Mutating a minibinder against a heavy-metal-associated domain

The target is a heavy-metal-associated domain-containing protein from the Terrabacteria group.

Target sequence: MSNDTAFPTNQRIIELDIQGMTCASCVGRVERKLGKIDGVEALVNLPLESARITVPTSVSDEQIIATVESAGYQAALKVDRYAPTAPAAPETSP

Starting binder: SRIRRFVERYFGGLDEELFEFIWEQFAHVYERREELTREELERSADKIAEKVIRMLRRRGVLSEELIRDVYEAARDFRRLILPQ

Predicted structure:
Amino acid sequence: MSNDTAFPTNQRIIELDIQGMTCASCVGRVERKLGKIDGVEALVNLPLESARITVPTSVSDEQIIATVESAGYQAALKVDRYAPTAPAAPETSP
Amino acid sequence: SRIRRFVERYFGGLDEELFEFIWEQFAHVYERREELTREELERSADKIAEKVIRMLRRRGVLSEELIRDVYEAARDFRRLILPQ
Repeated sequence: MSNDTAFPTNQRIIELDIQGMTCASCVGRVERKLGKIDGVEALVNLPLESARITVPTSVSDEQIIATVESAGYQAALKVDRYAPTAPAAPETSP
Repeated sequence: SRIRRFVERYFGGLDEELFEFIWEQFAHVYERREELTREELERSADKIAEKVIRMLRRRGVLSEELIRDVYEAARDFRRLILPQ
């Protein structure tokens, strides 16, 4: 057994798409609201209209989304690809 | 500032509202360049070009010359923000 951090006491990185975030002051508001959550650090990207957020295991993705929405923006997790065994159509090639 | 002069070099002739939109995109990335990954920086530069072109088209002022200026600005911007 470890001395600790077996697995999930760590943090994870999620990305959100954030609609309506069109200016630098909007970025600051989102980052400040997220930063008030203990253990959460957010880096918002204005051109990409997204955020890369470091999230402790004690905080759910839903809580993060709700926090951004409380700032006045729509937020959704960026869809990550699930396991590579997905039966998706073949990649196109040149 | 350095980033303001950079943006003015390419877009200083546009009306103030358009210039301010463009400037905020570039300035945001420039000011945070040490906190962004290389991939994020590259994607941001590409996205700025796309967003600027889309805005110029929406405002009815897009031209072939301005498109070239936007892509030139984005290319030069990468040199400004990416490690050598």

All structures and binding effects described here are computed predictions, not measurements.

The first candidate changes the binder's Glu24 to Ala and Glu40 to Thr, and predicted recognition of the target is far poorer. In the starting design, Glu24 only grazes the target, while Glu40 forms a salt bridge with target Arg52, close to the like charge of target Glu15. Losing that bridge is a plausible cause, but the variant cannot be placed reliably enough to tell.

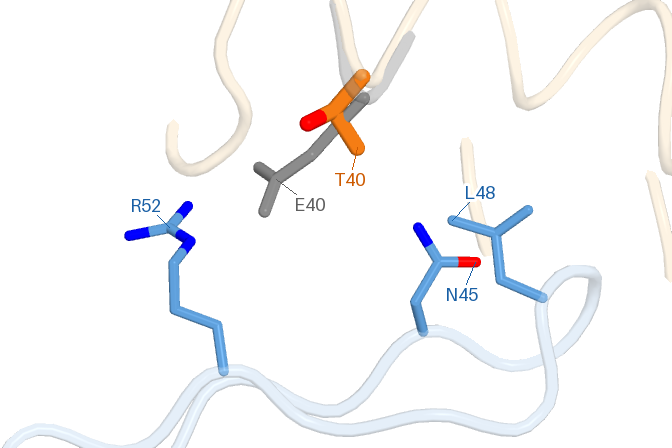
Glu40 to Thr, overlaid on the earlier pose near target Asn45, Leu48 and Arg52, with the old side chain gray, the new orange and the target residues blue. Dashes in these pictures mark polar contacts in a single prediction; the description keeps to bonds found in a majority of the models.

Carrying Glu24 to Leu, Arg32 to Leu, Glu35 to Lys and Lys51 to Arg, the binder is probably weaker than the starting design, which remains the incumbent. Leu24 settles against target Cys23, Ala24 and Leu46, Lys35 preserves the old contacts, and Arg51 shifts its hydrogen bonding from the backbone of target Leu46 and Pro47 to that of Met21. Leu32 touches target Leu43 but gives up a salt bridge to target Glu31 and a hydrogen bond to the Val44 backbone, which may outweigh the added packing.

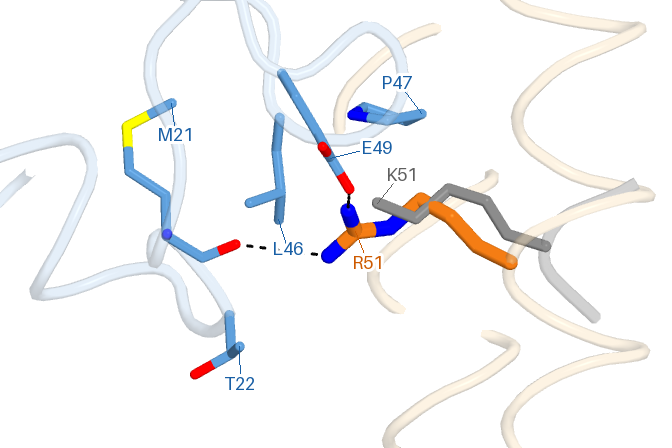
Lys51 to Arg, with target Met21, Thr22, Leu46, Pro47 and Glu49.

Next come Gln25 to Arg and Leu36 to Phe: predicted binding improves greatly, and this becomes the incumbent. Gln25 rests only on target Leu46, whereas arginine also reaches Pro47 and hydrogen-bonds to the backbone of Thr22. In the binder's loop, the broad phenylalanine ring extends a contact with target Leu43 along the strand to Val44 and Asn45. Both side chains cover more surface, and either could account for the gain.

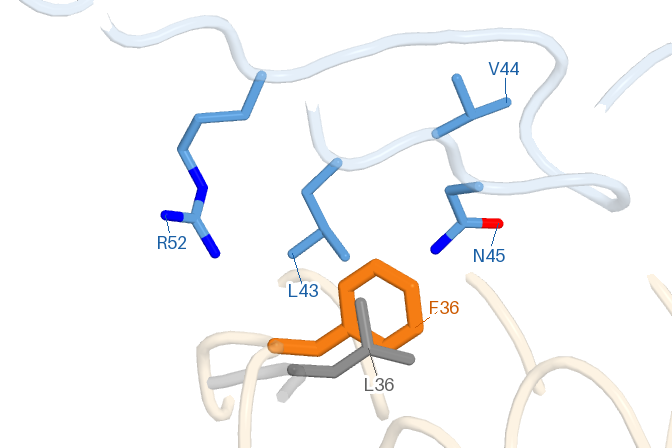
Leu36 to Phe, beside target Leu43, Val44, Asn45 and Arg52.

The binding prediction for Ile3 to Met, Glu35 to Leu, Lys47 to Arg and Asp69 to Asn is a gain, and all four pass into the incumbent. Positions 3 and 69 have no lasting contact with the target. Residue 35 still lies on target Leu43 and bonds through its backbone to Arg52, and residue 47 still lies on target Pro47 and Leu48. Leucine may suit a hydrophobic neighbour better than glutamate does, but the unchanged contacts leave the cause open.

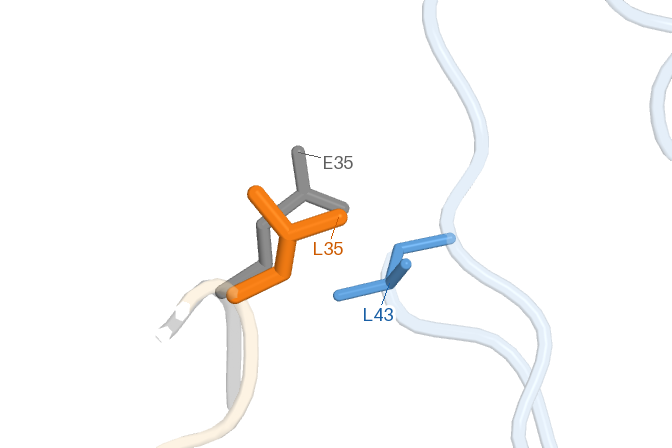
Glu35 to Leu, against target Leu43.

With Val29 to Leu, Glu40 to Tyr, Ser44 to Asp and Arg47 to Lys, the binder's modelled hold loosens sharply. Tyr40 loses the bridge to target Arg52, and Asp44 exchanges a hydrogen bond to target Asn45 for contact with Leu48. Leu29 stays on target Pro47, but Lys47 leaves it. The untouched binder residues Arg32, Leu35 and Phe36 also lose contacts, suggesting a disturbance across the interface.

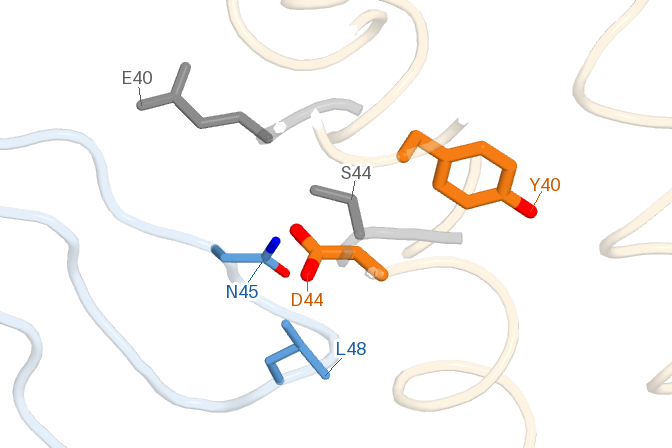
Glu40 to Tyr and Ser44 to Asp near target Asn45 and Leu48, with the old binder overlaid on the new pose.

In the variant with Glu24 to Met, His28 to Ser, Leu35 to Glu and Glu40 to Phe, computed recognition is far poorer. No dependable pose emerges, so we can only consider what is removed. The incumbent's His28 nestles against target Val27, Asn45 and Leu46 and hydrogen-bonds to the backbone of Val44 and Leu46. Serine is probably too short for that job, and Phe40 cannot form a salt bridge.

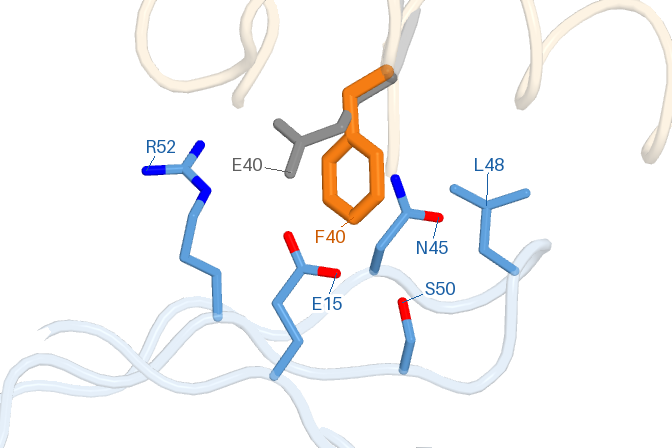
Glu40 to Phe, overlaid on the earlier pose near target Glu15, Asn45, Leu48, Ser50 and Arg52.

Carrying Glu24 to Gly and Val29 to Leu, the candidate is expected to bind much more weakly than the incumbent. Gly24 loses the contact with target Ala24, and Leu29, despite its size, comes off target Pro47, which binder Ser44 now touches. Glycine may destabilize the helix, or leucine may fit poorly where the compact valine sits; the pair does not separate these possibilities.

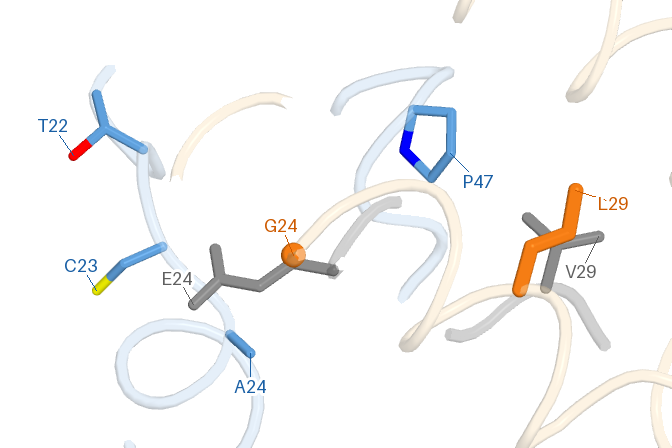
Glu24 to Gly and Val29 to Leu, with target Thr22, Cys23, Ala24 and Pro47.

For His28 to Glu, Phe36 to Leu, Glu40 to Asp and Arg43 to Leu, predicted binding worsens greatly. Glu28 touches target Ala24 and Leu46 but lacks histidine's hydrogen bonds, and Leu36 reaches only target Leu43. Asp40 keeps the bridge to target Arg52, though binder Leu35 loses its backbone bond there, and the binder's new Leu43 still meets target Leu48. The contacts point mainly to positions 28 and 36.

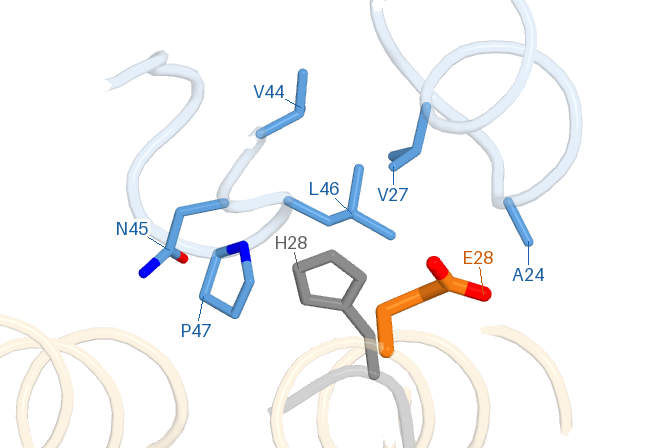
His28 to Glu, among target Ala24, Val27 and Val44 through Pro47.

The computed verdict on His28 to Gln and Glu40 to Gln is a loss of binding. Gln28 preserves the hydrogen bonds to the backbone of target Val44 and Leu46, but not the ring's packing against Val27 and Asn45. Neutral Gln40 merely brushes target Arg52. Polar groups alone seem insufficient here, with the ring, the charge or both contributing something more.

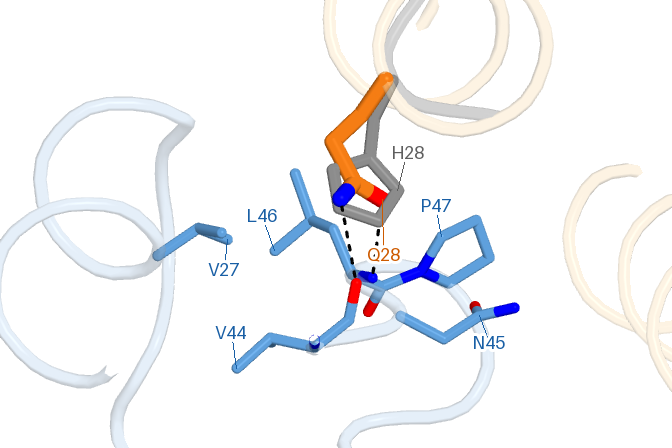
His28 to Gln near target Val27 and Val44 through Pro47, with the old binder overlaid on the new pose.

With Arg25 to Asn, Arg32 to Leu, Glu40 to Lys and Arg47 to Pro, the predicted hold loosens drastically. The model settles on no trustworthy arrangement, and there are several suspects. The partners of target Glu31 and Arg52 are both gone, Lys40 would bring a positive charge toward that arginine, and proline is likely to distort the binder's third helix.

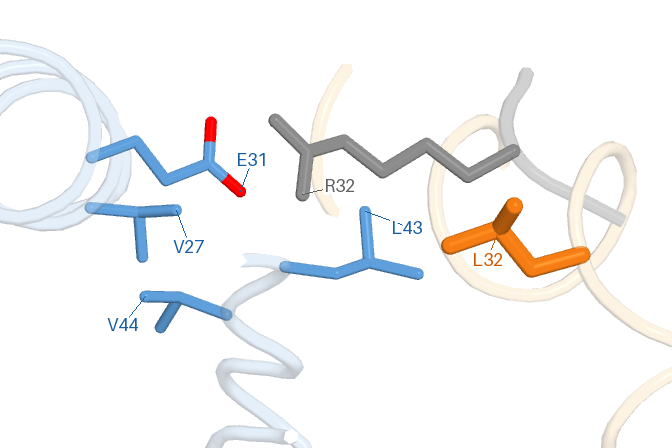
Arg32 to Leu, with target Val27, Glu31, Leu43 and Val44.

In the candidate combining Arg25 to Tyr, Val29 to Leu, Phe36 to Met and Glu40 to Gln, modelled recognition is much poorer. Tyr25 reproduces arginine's contacts, so the trouble probably lies elsewhere. Leu29 again slips off target Pro47, Met36 misses target Val44, and Gln40 gives up the bridge to target Arg52.

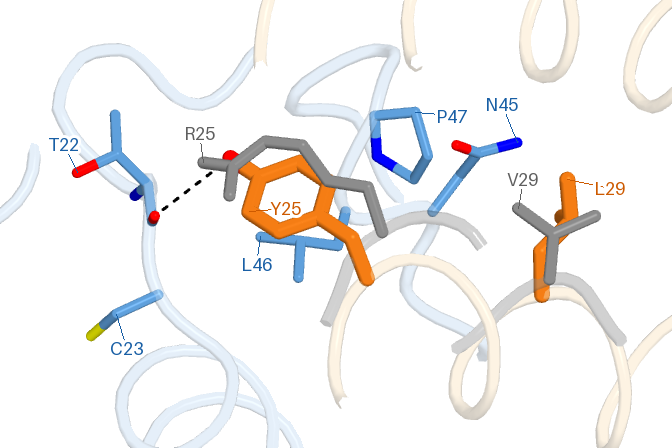
Arg25 to Tyr and Val29 to Leu, near target Thr22, Cys23, Asn45, Leu46 and Pro47.

Carrying Phe36 to Leu and Arg43 to Leu, the binder is predicted to be weaker than the incumbent. Its residue 43 stays on target Leu48 and sheds a positive charge near target Lys78, which ought to be harmless. Leu36, however, retreats from target Val44 and Asn45. That suggests the aromatic ring's reach along the strand matters.

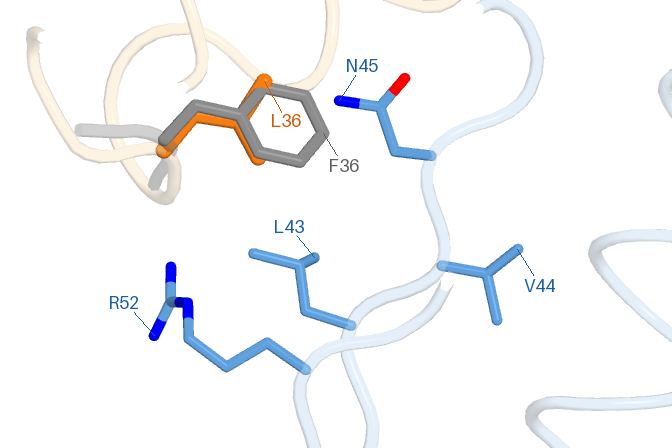
Phe36 to Leu, beside target Leu43, Val44, Asn45 and Arg52.

Next come Arg25 to Leu and Arg43 to Trp: predicted binding holds about level, and the incumbent stays. Leu25 loses the hydrogen bond to target Thr22 but still covers Leu46 and Pro47, while Trp43 takes over the contact with target Leu48. Unless the two mutations offset each other, that hydrogen bond is dispensable and binder position 43 has room for a bulky ring.

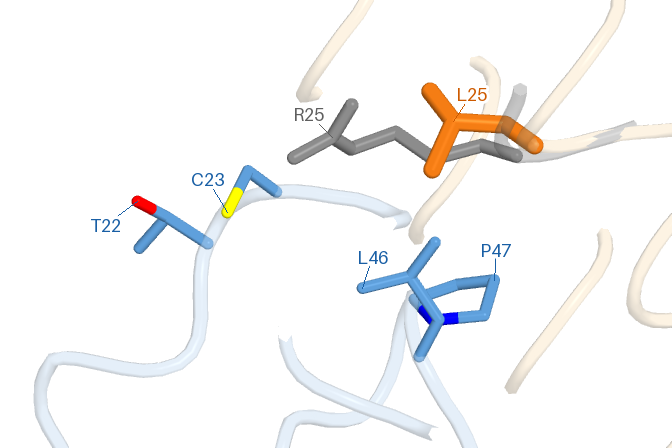
Arg25 to Leu, with target Thr22, Cys23, Leu46 and Pro47.

The binding prediction for Arg32 to Glu and Leu35 to Glu is a loss. Reversing the charge at 32 replaces the salt bridge to target Glu31 with two neighbouring acids and removes the hydrogen bond to the target's Val44 backbone. Glu35 keeps leucine's contacts, which makes position 32 the likelier cause.

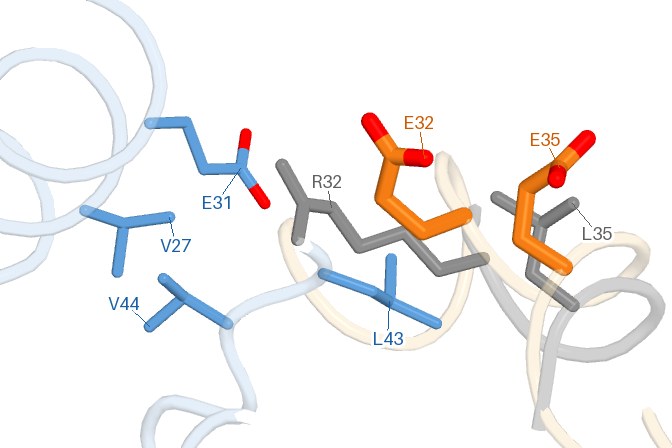
Arg32 to Glu and Leu35 to Glu, near target Val27, Glu31, Leu43 and Val44.

With Arg32 to Phe, Leu35 to Trp, Glu40 to Lys and Ser44 to Ala, the computed hold slackens severely. There is no reliable pose to inspect. The mutations remove the groups that pair with target Glu31 and Arg52, along with the hydroxyl that bonds to target Asn45, and extra aromatic bulk apparently does not compensate.

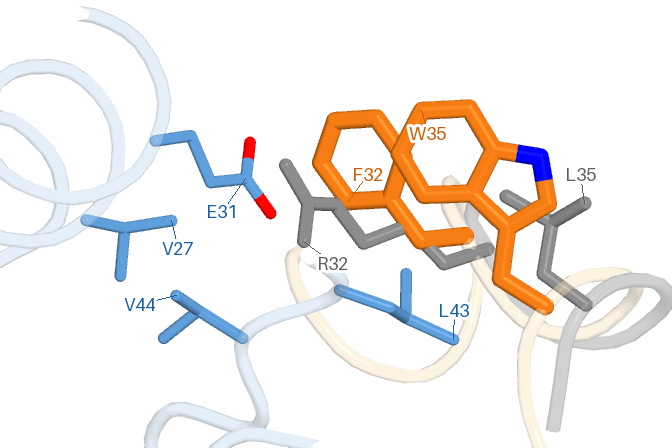
Arg32 to Phe and Leu35 to Trp, overlaid on the earlier pose near target Val27, Glu31, Leu43 and Val44.

In the Arg25 to Lys and Arg47 to Leu variant, predicted recognition is poorer. Lys25 keeps the bond to target Thr22 but loses touch with Pro47, while Leu47 retains arginine's partners. Set beside the tolerated Leu25, which keeps the packing and loses the bond, this hints that covering target Pro47 matters more. A cost at binder position 47 cannot be excluded.

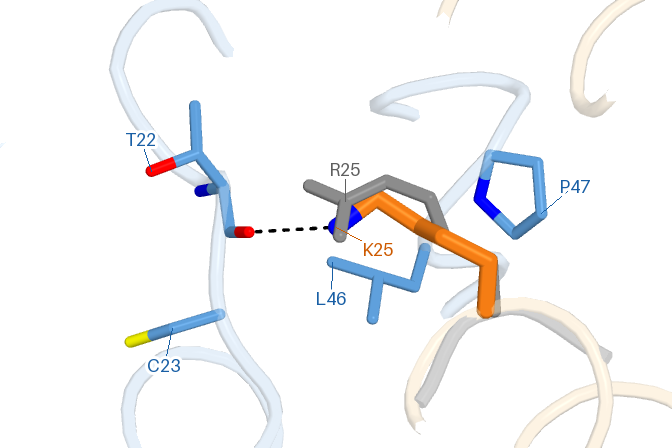
Arg25 to Lys, with target Thr22, Cys23, Leu46 and Pro47.

Carrying Leu35 to Trp and Glu40 to Tyr, the binder is expected to be far weaker than the incumbent. Tyr40 lies against target Leu48 and Arg52 and hydrogen-bonds to Ser50, but offers no negative charge. Trp35 stays on target Leu43 while losing its backbone bond to Arg52. That target arginine thus loses both polar links, which the new contacts seem unable to replace.

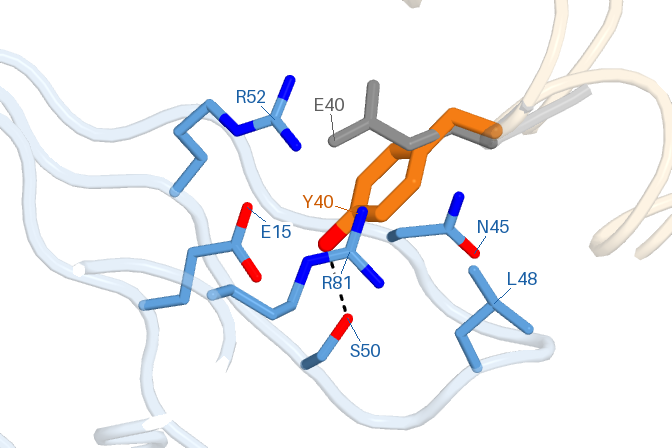
Glu40 to Tyr, among target Glu15, Asn45, Leu48, Ser50, Arg52 and Arg81.

For Glu24 to Val, Arg32 to Glu, Arg43 to Tyr and Arg47 to His, modelled binding worsens greatly. Val24, Tyr43 and His47 all keep their predecessors' packing partners. Glu32 again faces target Glu31 and loses the bond to Val44, a likely penalty, though the contacts do not explain why the drop exceeds that of the earlier Glu32 candidate.

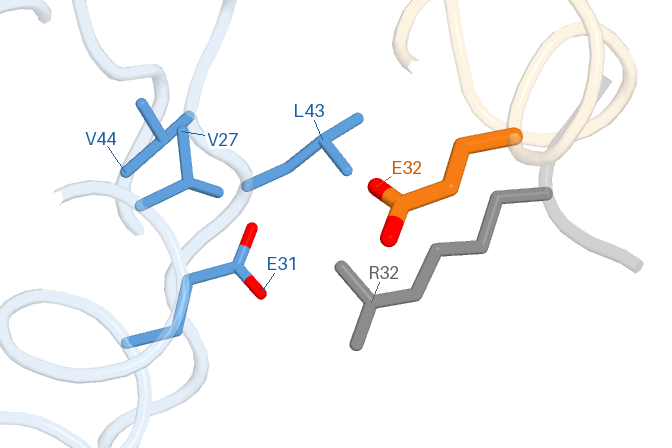
Arg32 to Glu, with target Val27, Glu31, Leu43 and Val44.

The computed verdict on Leu35 to Tyr and Phe36 to Asn is a large loss of binding. Tyr35 maintains the contact with target Leu43 and the backbone bond to Arg52. Small, polar Asn36 only skims the strand that phenylalanine covers, again suggesting that this patch needs a broad hydrophobic partner.

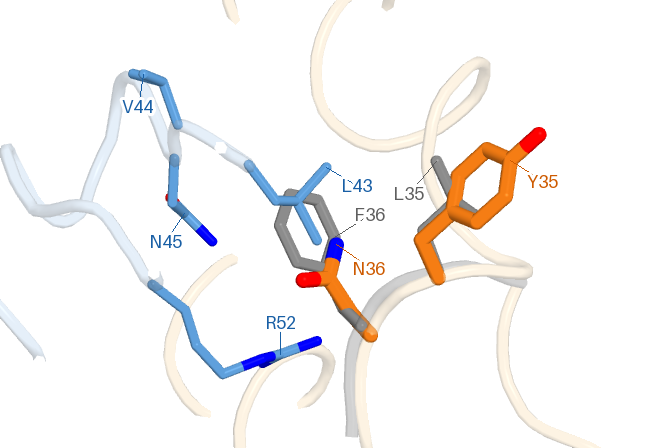
Leu35 to Tyr and Phe36 to Asn, beside target Leu43, Val44, Asn45 and Arg52.

The best design overall is the fourth candidate, predicted to bind far better than the start. It carries Gln25 to Arg and Leu36 to Phe, together with Ile3 to Met, Glu35 to Leu, Lys47 to Arg and Asp69 to Asn.

Final binder: SRMRRFVERYFGGLDEELFEFIWERFAHVYERRELFTREELERSADRIAEKVIRMLRRRGVLSEELIRNVYEAARDFRRLILPQ

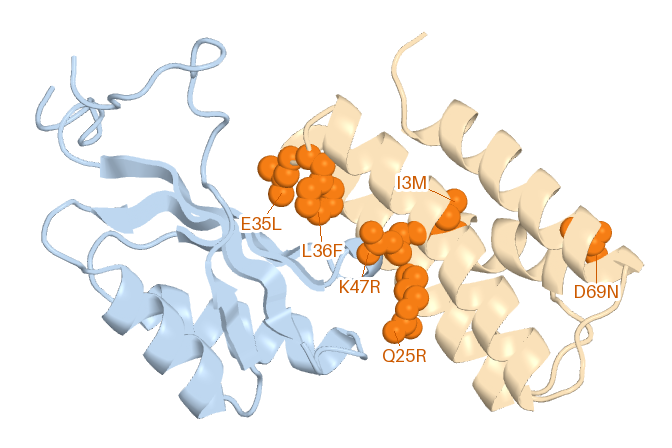
The final complex, with the target pale blue, the binder pale orange and side chains that differ from the start as orange spheres.

The predictions favor a binder whose second and third helices, with the loop between them, cover the target from Leu43 to Leu48. Since no mutation is tested alone, each preference is an inference. At the centre, binder His28 combines ring packing with hydrogen bonds to the target backbone, Phe36 lays an aromatic face along the strand, and Ser44 offers a small hydroxyl to target Asn45. Target Pro47 is surrounded by the binder's compact Val29, along with Arg47, Ile48, Lys51 and a residue at 25 that also covers target Leu46, either arginine or apparently leucine. Binder Leu35 suits target Leu43, while binder position 43 appears more permissive.

Around that patch, the predictions favor complementary charges: binder Arg32 with target Glu31, binder Glu40 with target Arg52, and binder Lys51 with target Glu49. Every candidate that replaces Arg32 or Glu40 fares worse, even though Glu40 sits near target Glu15. The changes to avoid in the binder are neutralizing or reversing those two charges, giving up the rings at 28 and 36, enlarging Val29 to leucine, and putting glycine or proline into the contacting helices.